# Changes to a minibinder against a Sphingomonas hemerythrin-like protein

The target is a hemerythrin-like domain-containing protein from Sphingomonas.

Target sequence: MRALMQEHRALCEAPSPDSQALGHIRWRLAHCSRQRMTFLHDVVFAAAERHADVPGAADMLSYKAALPAYRQRISTFLARWPMDAIIAEWNLYRAESARFRPQIHRMLQTEDLFLSRLESGLATSGRIEPQRPTIALQAR

Starting binder sequence: MKSRSEELEEEAERELRAMTRRLLELMRRGGGEAEDREIDELFLKIIRFYAPMSREVERVGEEEARERRRR

Structure prediction before any mutation:
């Protein structure tokens, strides 16, 4: 997510749109965002509900409550900005897309902090097997 | 053509989906002390898989973006 946002930001710093590169990065961001929403609902929010005593759980549940409104703003933004509109109003697109970057970074930071605190709490509260390597994660 | 970071992301997504499916099955059963403990062990396993893999996908993606800018 962060690397894709940085690439999109770099494309928005150019004086004119690179429509092919923008089309590619926007598709990747949409895919990554969908995968993150699934992870939030199936794992993170479920964990916050079960372990409400863990520091940061209340913040995650507040994000869960705010997520529908945030997703509406994203959906409205995407509907406003097909590629032909981006090309026609480049400076306005650059400005509007930049408003989302701080919000996304805060969401990622809050998630990281909560998951770190939950990991520590679960590791100290019971016998937990060490994480086992998988074929997909053998890059070290 | 898929980049290296896209391939890593897809592999991570498959592994994560398998663990999450197991988690959701256990939570649906509900229950006893043994099941609650297995659920928490699986949460920990998922978190420990997700964080390092997410950082690796981001690291590879940043390297790919830097290489594109040099061209």
């Amino acid at each position: 997510m962060r690397a894709l946002m940085q690439e999109h930001r770099a494309l928005c710093e150019a004086p004119s749109p690179d429509s092919q590169a923008l089309g590619h990065i926007r598709w990747r961001l949409a895919h990554c965002s969908r995968q993150r929403m699934t992870f939030l609902h199936d794992v993170v929010f479920a964990a916050a509900e079960r372990h409400a005593d863990v520091p940061g759980a209340a913040d995650m549940l507040s994000y869960k409550a705010a997520l529908p409104a945030y997703r509406q703003r994203i959906s409205t933004f995407l509907a406003r900005w097909p590629m032909d509109a981006i090309i026609a109003e480049w400076n306005l697109y650059r400005a509007e897309s930049a408003r989302f970057r701080p919000q996304i970074h805060r969401m990622l930071q809050t998630e990281d902090l909560f998951l770190s605190r939950l990991e520590s709490g679960l590791a100290t509260s019971g016998r937990i097997e060490p994480q086992r390597p998988t074929i997909a994660l053998q890059a070290r | 053509m898929k980049s290296r970071s896209e391939e890593l992301e897809e592999e991570a997504e498959r592994e994560l989906r398998a663990m999450t499916r197991r988690l959701l099955e256990l939570m649906r059963r509900g229950g006893g002390e043994a099941e609650d403990r297995e659920i928490d062990e699986l949460f920990l396993k998922i978190i420990r898989f997700y964080a390092p893999m997410s950082r690796e996908v981001e690291r590879v993606g940043e390297e790919e973006a830097r290489e594109r800018r040099r061209r």

Every structure here is predicted, and every binding outcome is computed from those structures rather than measured.

Trial 1. If L23F is made, the binder is predicted to bind far worse. Leu23, in the binder's first helix, only grazes the target's Asp42 and Val43. With phenylalanine there, the model cannot place the binder with confidence. A rigid aromatic ring may be too bulky for this site, though no reliable structure confirms it. The starting design remains the running best.

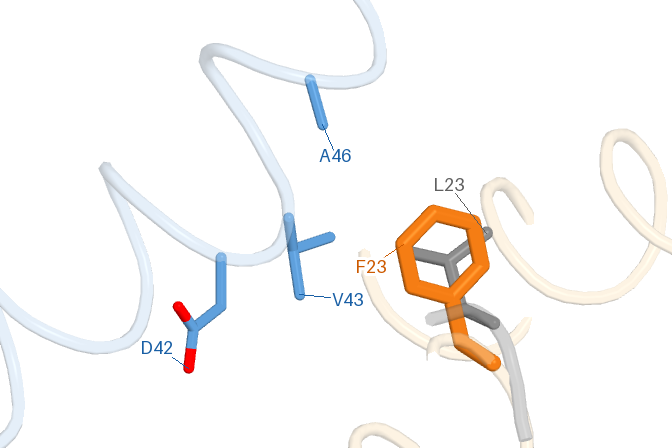
L23F near the target's Asp42, Val43 and Ala46, with the old side chain in gray, the new one in orange and target residues in blue. Only one of the repeated predictions is pictured each time, with dashes for its possible hydrogen bonds; a bond that most other predictions lack is treated as absent in the text.

Trial 2. Variant Y50F has far lower predicted affinity than the running best. Tyr50, in the binder's second helix, hydrogen-bonds to the target's Arg36 and Glu111 and lies against Phe39 and Leu115. Phenylalanine lacks the hydroxyl, so it makes neither bond and packs only against Arg36 and Phe39. Several contacts elsewhere also shift. A ring of this size seems to need its polar group, and the change is dropped.

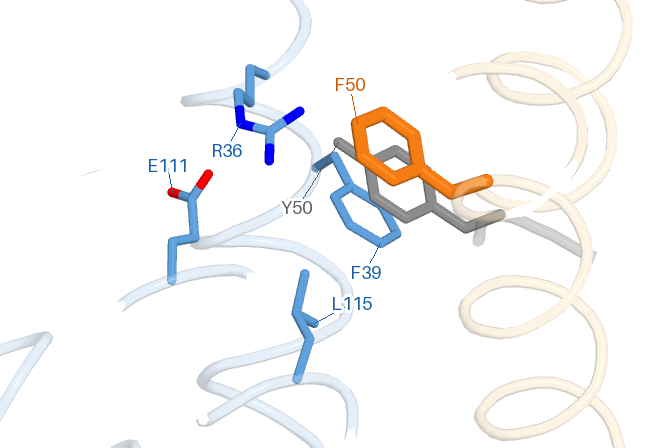
Y50F with the target's Arg36, Phe39, Glu111 and Leu115.

Trial 3. For Y50W, predicted affinity goes up. Tryptophan also gives up both hydrogen bonds and the Leu115 contact, resting against the target's Arg36 and Phe39. Elsewhere, the binder's Leu44 gains the target's Ala123 and its Ile47 gains Val43, while contacts with Ala46 and Leu122 lapse. Since phenylalanine has the same direct partners, the contacts alone do not explain the gain. The broader ring may cover enough surface to outweigh the lost bonds. Y50W is carried forward in the new running best.

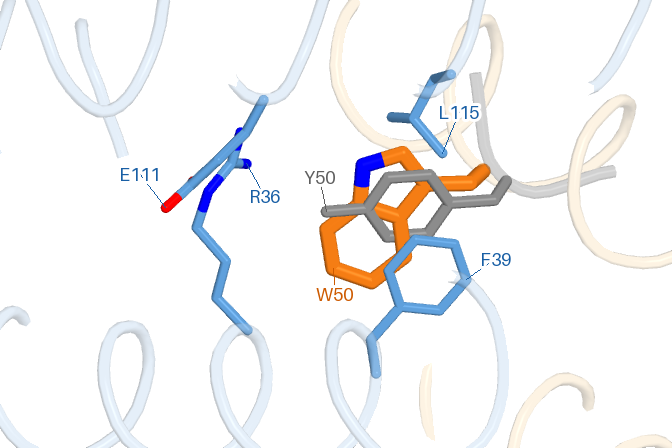
Y50W with the target's Arg36, Phe39, Glu111 and Leu115.

Trial 4. With E13V, predicted binding deteriorates relative to the running best. Glu13, in the binder's first helix, hydrogen-bonds to the target's His31 and packs against both His31 and Gln35. Valine keeps only the Gln35 contact. Its short hydrocarbon side chain cannot accept a hydrogen bond, which probably accounts for the decline, and Glu13 stays.

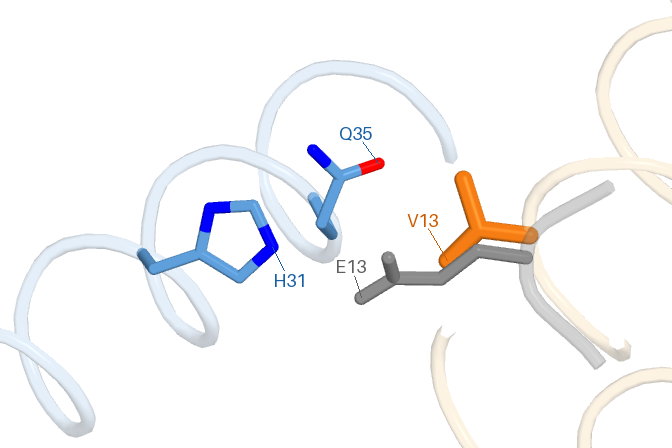
E13V beside the target's His31 and Gln35.

Trial 5. If L23I is made, the binder is expected to bind far worse. Leucine's light touch on the target's Asp42 and Val43 gives way to no lasting contact, and the binder's Ile47 loses the target's Val43. That is a small visible loss for so large an effect. Isoleucine matches leucine in size but branches nearer the backbone, so together with L23F this suggests that exact shape matters here. Leu23 stays.

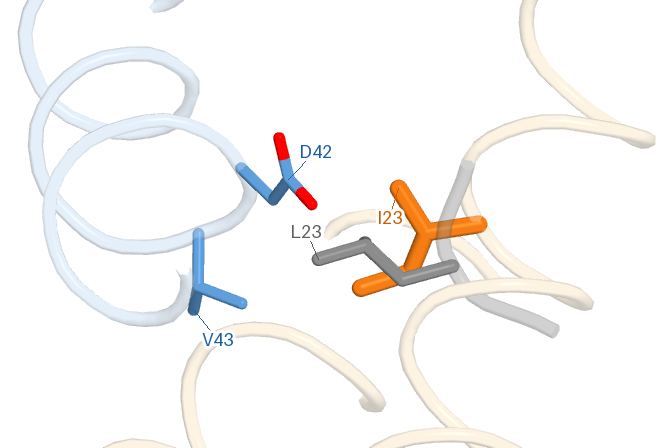
L23I near the target's Asp42 and Val43.

Trial 6. Variant E9K shows far lower modelled affinity than the running best. Glu9, in the binder's first helix, forms a salt bridge with the target's Arg28, whereas lysine finds no stable partner. The binder shifts position, its Glu6 stops packing against Arg28, and its Glu13 trades the hydrogen bond to His31 for one to Gln35. Replacing attraction to the arginine with repulsion plausibly unsettles this whole stretch. The change is not kept.

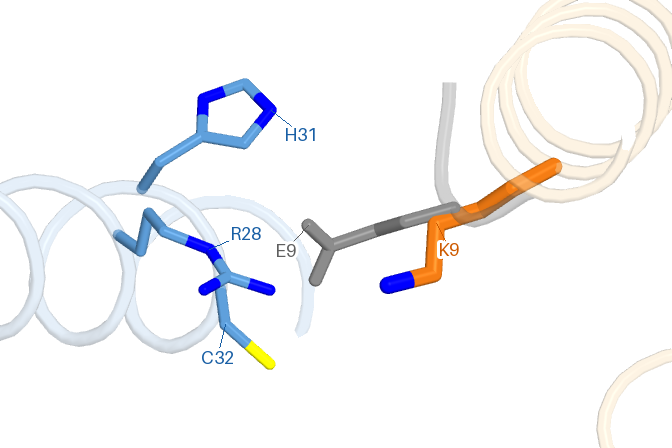
E9K with the target's Arg28, His31 and Cys32.

Trial 7. For S5A, predicted affinity stays about level. Ser5, near the start of the binder's first helix, hydrogen-bonds to the target's Arg28, and alanine makes no regular contact. The bond appears dispensable, perhaps because the binder's Glu6 and Glu9 already engage that arginine. The running best is unchanged.

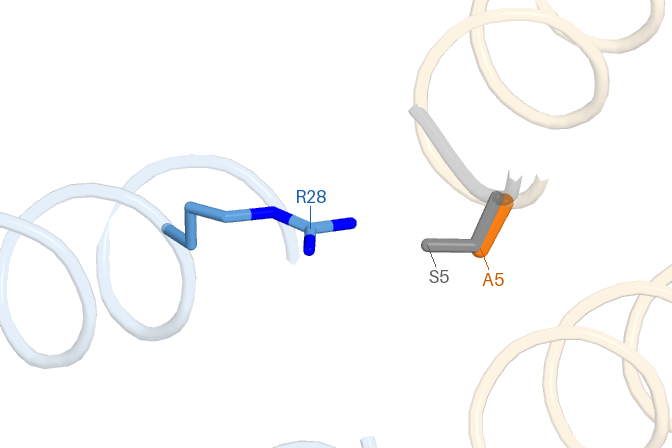
S5A beside the target's Arg28.

Trial 8. With E58K, computed binding deteriorates sharply. Glu58, in the binder's second helix, hydrogen-bonds to the backbone of the target's Arg2 and packs against Arg2 and Ala3. Lysine merely brushes Ala3, and the salt bridge from the binder's Arg68 to the target's Glu7 is among the contacts lost elsewhere. The start of a helix exposes backbone NH groups and tends to favor negative charge, so lysine is probably a poor match for this part of the target. It is not kept.

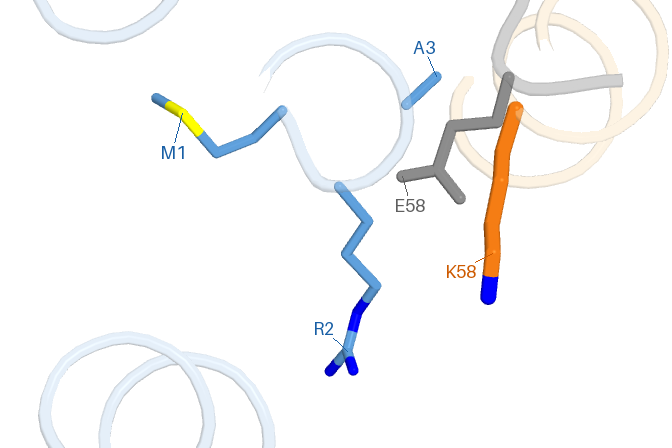
E58K with the target's Met1, Arg2 and Ala3.

Trial 9. If E58D is made, the binder is predicted to bind better. Where glutamate hydrogen-bonds to the backbone of the target's Arg2 alone, aspartate bonds to the backbone of Met1, Arg2 and Ala3, and still packs against the last two. The shorter side chain appears to hold the same charge in a better position to cap the target's helix. Although the binder's Ile47 loses the target's Val43, E58D joins Y50W in the running best.

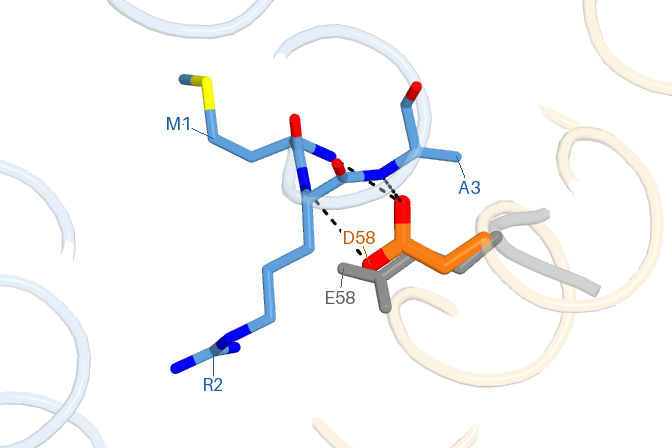
E58D with the target's Met1, Arg2 and Ala3.

Trial 10. Variant R17E has predicted affinity similar to the running best. Arg17, in the binder's first helix, only skims the target's Gln35, and glutamate has no persistent contact. Tolerance of a full charge reversal suggests that this position lies outside the working interface. The change is not carried forward.

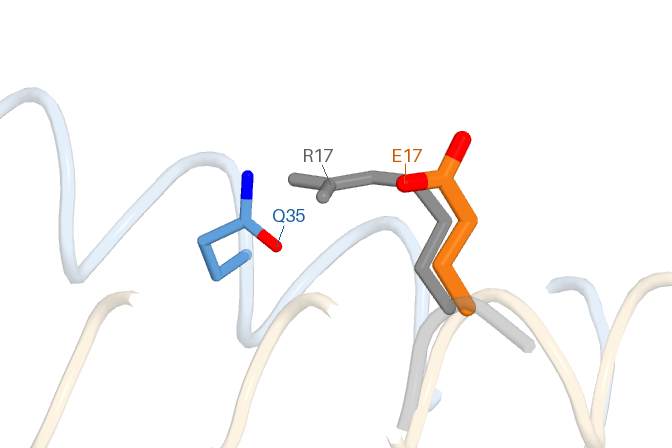
R17E near the target's Gln35.

Trial 11. For F43Q, modelled affinity is roughly flat. Phe43, in the binder's second helix, lies against the target's Val43, Ala46, Ala47 and Arg50. Glutamine retains only Ala47, and the binder's Asp36 loses its salt bridge to Arg50. The contacts do not explain why so much can go at so little cost, a reminder that a residue with many neighbors need not be essential. Phe43 remains in the running best.

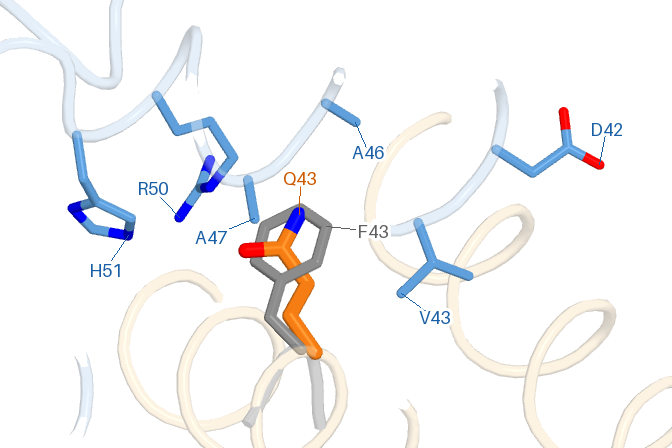
F43Q among the target's Val43, Ala46, Ala47 and Arg50.

Trial 12. With E9D, predicted binding deteriorates against the running best. Aspartate keeps the charge of the binder's Glu9 but loses its salt bridge to the target's Arg28, and only grazes Gln35. The binder's Glu13 also stops packing against His31, while gaining a hydrogen bond to Gln35. Read alongside E9K, this suggests that position 9 needs both negative charge and enough reach. Glu9 stays.

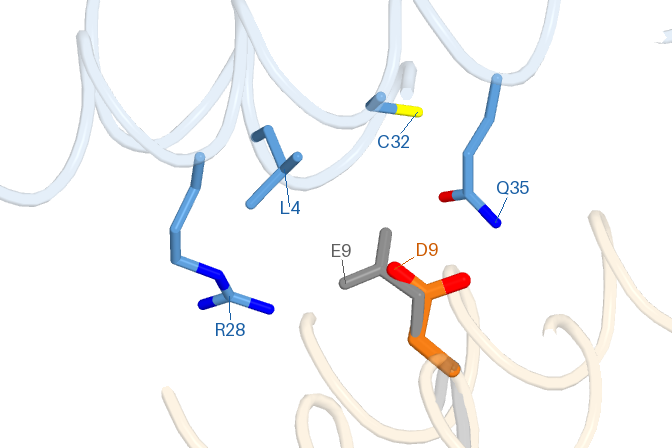
E9D with the target's Arg28, Cys32 and Gln35.

Trial 13. If E13D is made, the binder is expected to bind about equally well. Aspartate no longer packs against the target's His31, but it preserves the hydrogen bond to that residue and the contact with Gln35. Valine loses the bond and fares worse, so accepting a hydrogen bond seems more important here than length. The running best keeps Glu13.

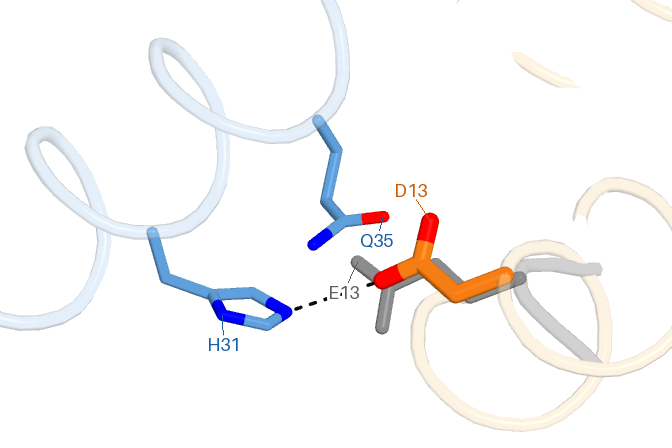
E13D beside the target's His31 and Gln35.

Trial 14. Variant F43W has lower computed affinity than the running best. Tryptophan keeps all of phenylalanine's partners, adds the target's His51 and hydrogen-bonds to the backbone of the target's Val43. However, the binder's Thr20 loses the target's Asp42, and its Leu23 loses Val43. The larger ring may lever the first helix away. Given that glutamine is tolerated, excess bulk looks more costly here than sparse packing. The change is dropped.

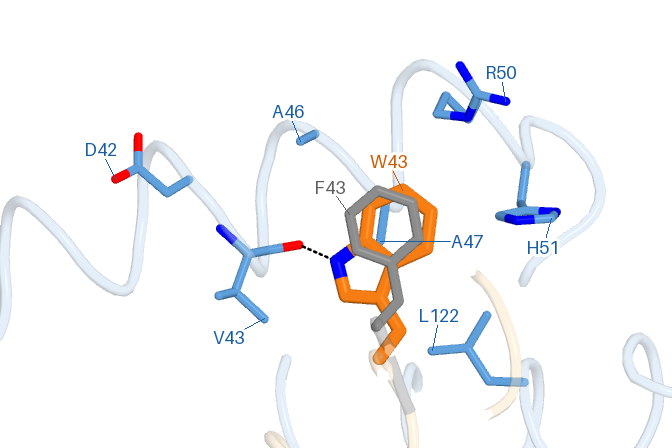
F43W among the target's Asp42, Val43, Ala46, Ala47, Arg50 and His51.

Trial 15. For E62L, predicted affinity holds about steady. Glu62, in the binder's second helix, has only a faint contact with the target's Ala3, whereas leucine packs against Ala3 and Gln6. This small, partly polar patch probably offers a hydrophobic side chain little to bury. The change is not adopted.

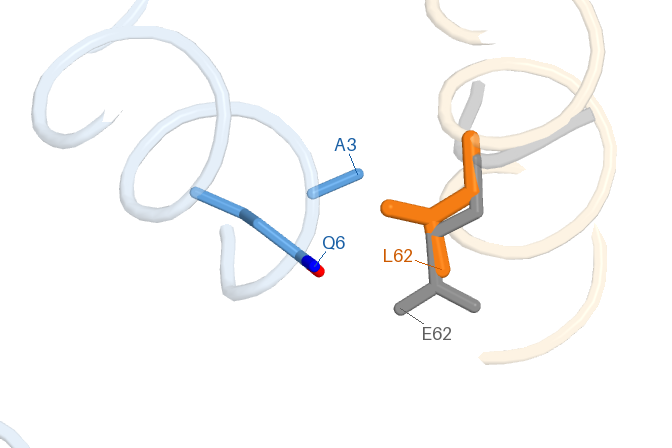
E62L beside the target's Ala3 and Gln6.

Trial 16. With I47E, predicted binding deteriorates severely. Ile47, in the binder's second helix, packs against the target's Leu115 and Glu119. With glutamate, the model finds no trustworthy arrangement of the complex. A likely cause is that the change puts a charge against a hydrophobic leucine and next to another acid. Ile47 stays.

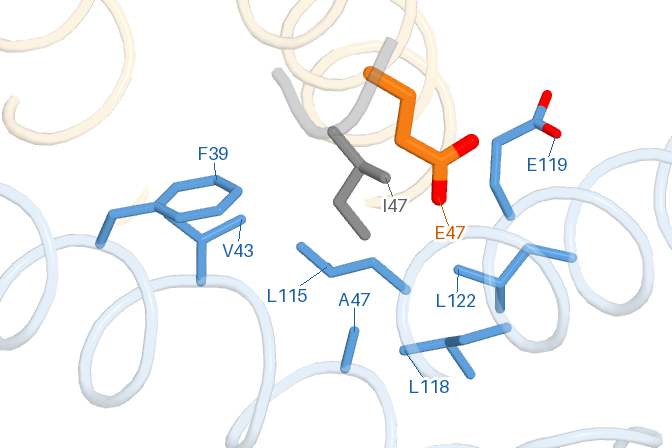
I47E, laid onto the earlier design's pose, among the target's Phe39, Val43, Leu115, Leu118 and Glu119.

Trial 17. If A65L is made, the binder is predicted to bind about as well as before. Ala65, late in the binder's second helix, just brushes the target's Glu7. Leucine packs against Gln6 instead, and the binder's Arg69 gains a salt bridge to the target's Glu13. These additions may be too exposed to water to contribute much. The running best is unchanged.

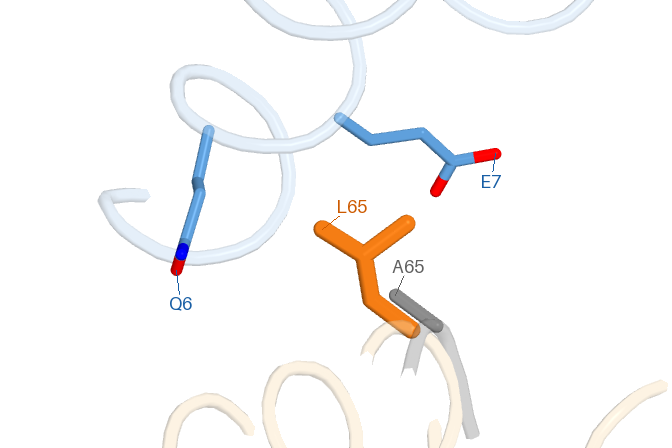
A65L beside the target's Gln6 and Glu7.

Trial 18. Variant E33R has modelled affinity similar to the running best. At this position, early in the binder's second helix, neither glutamate nor arginine maintains contact with the target. That probably explains why reversing the charge makes little difference, and the change is not kept.

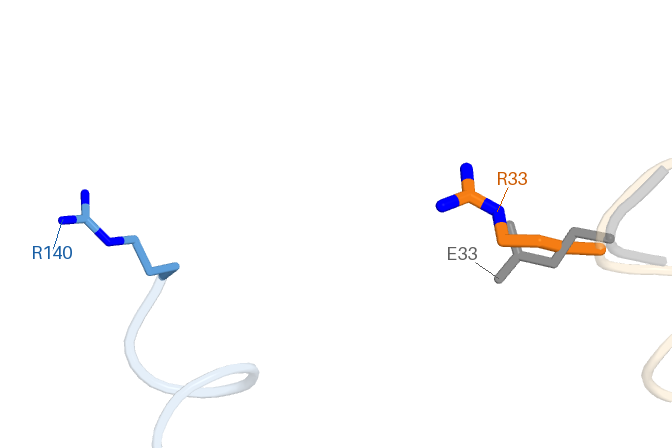
E33R shown with the target's Arg140.

The overall best design carries Y50W and E58D. It is predicted to bind far better than the starting design, and its interface is modelled with confidence.

Final binder sequence: MKSRSEELEEEAERELRAMTRRLLELMRRGGGEAEDREIDELFLKIIRFWAPMSREVDRVGEEEARERRRR

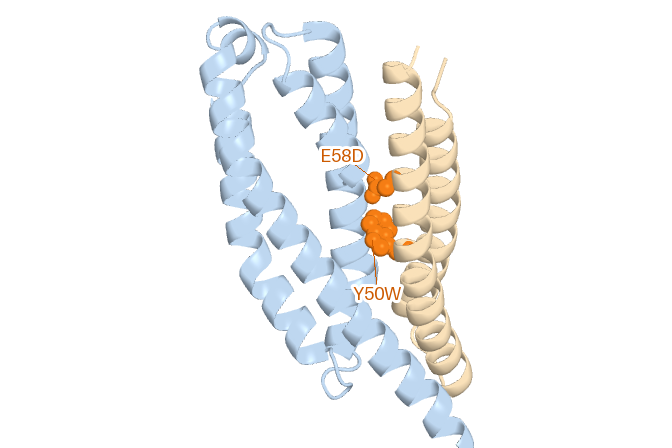
The whole final complex, with the target in pale blue, the binder in pale orange and the side chains that differ from the start as orange spheres.

For this target, the predictions favor well-fitted nonpolar side chains flanked by acids of the proper length. At binder position 50 they prefer tryptophan against the target's Arg36 and Phe39, with tyrosine next and phenylalanine far behind. They favor Ile47 against the target's Leu115 and Glu119, and leucine specifically at position 23, beside the target's Val43. Binder position 43 accepts phenylalanine or glutamine.

Among the acids, the predictions favor a short aspartate at binder position 58 for the backbone of the target's first three residues, a longer glutamate at position 9 to reach the target's Arg28, and either acid at position 13 for the target's His31. The final model also has salt bridges from the binder's Glu6, Arg48 and Arg68 to the target's Arg28, Glu119 and Glu7, respectively, and from its Asp36 and Asp40 to Arg50, but no trial changes those residues.

The predictions argue against lysine at binder positions 9 and 58, aspartate at 9, valine at 13, phenylalanine or isoleucine at 23, tryptophan at 43, glutamate at 47 and phenylalanine at 50. The changes tried at positions 5, 17, 33, 62 and 65 make little predicted difference, even when they add contacts.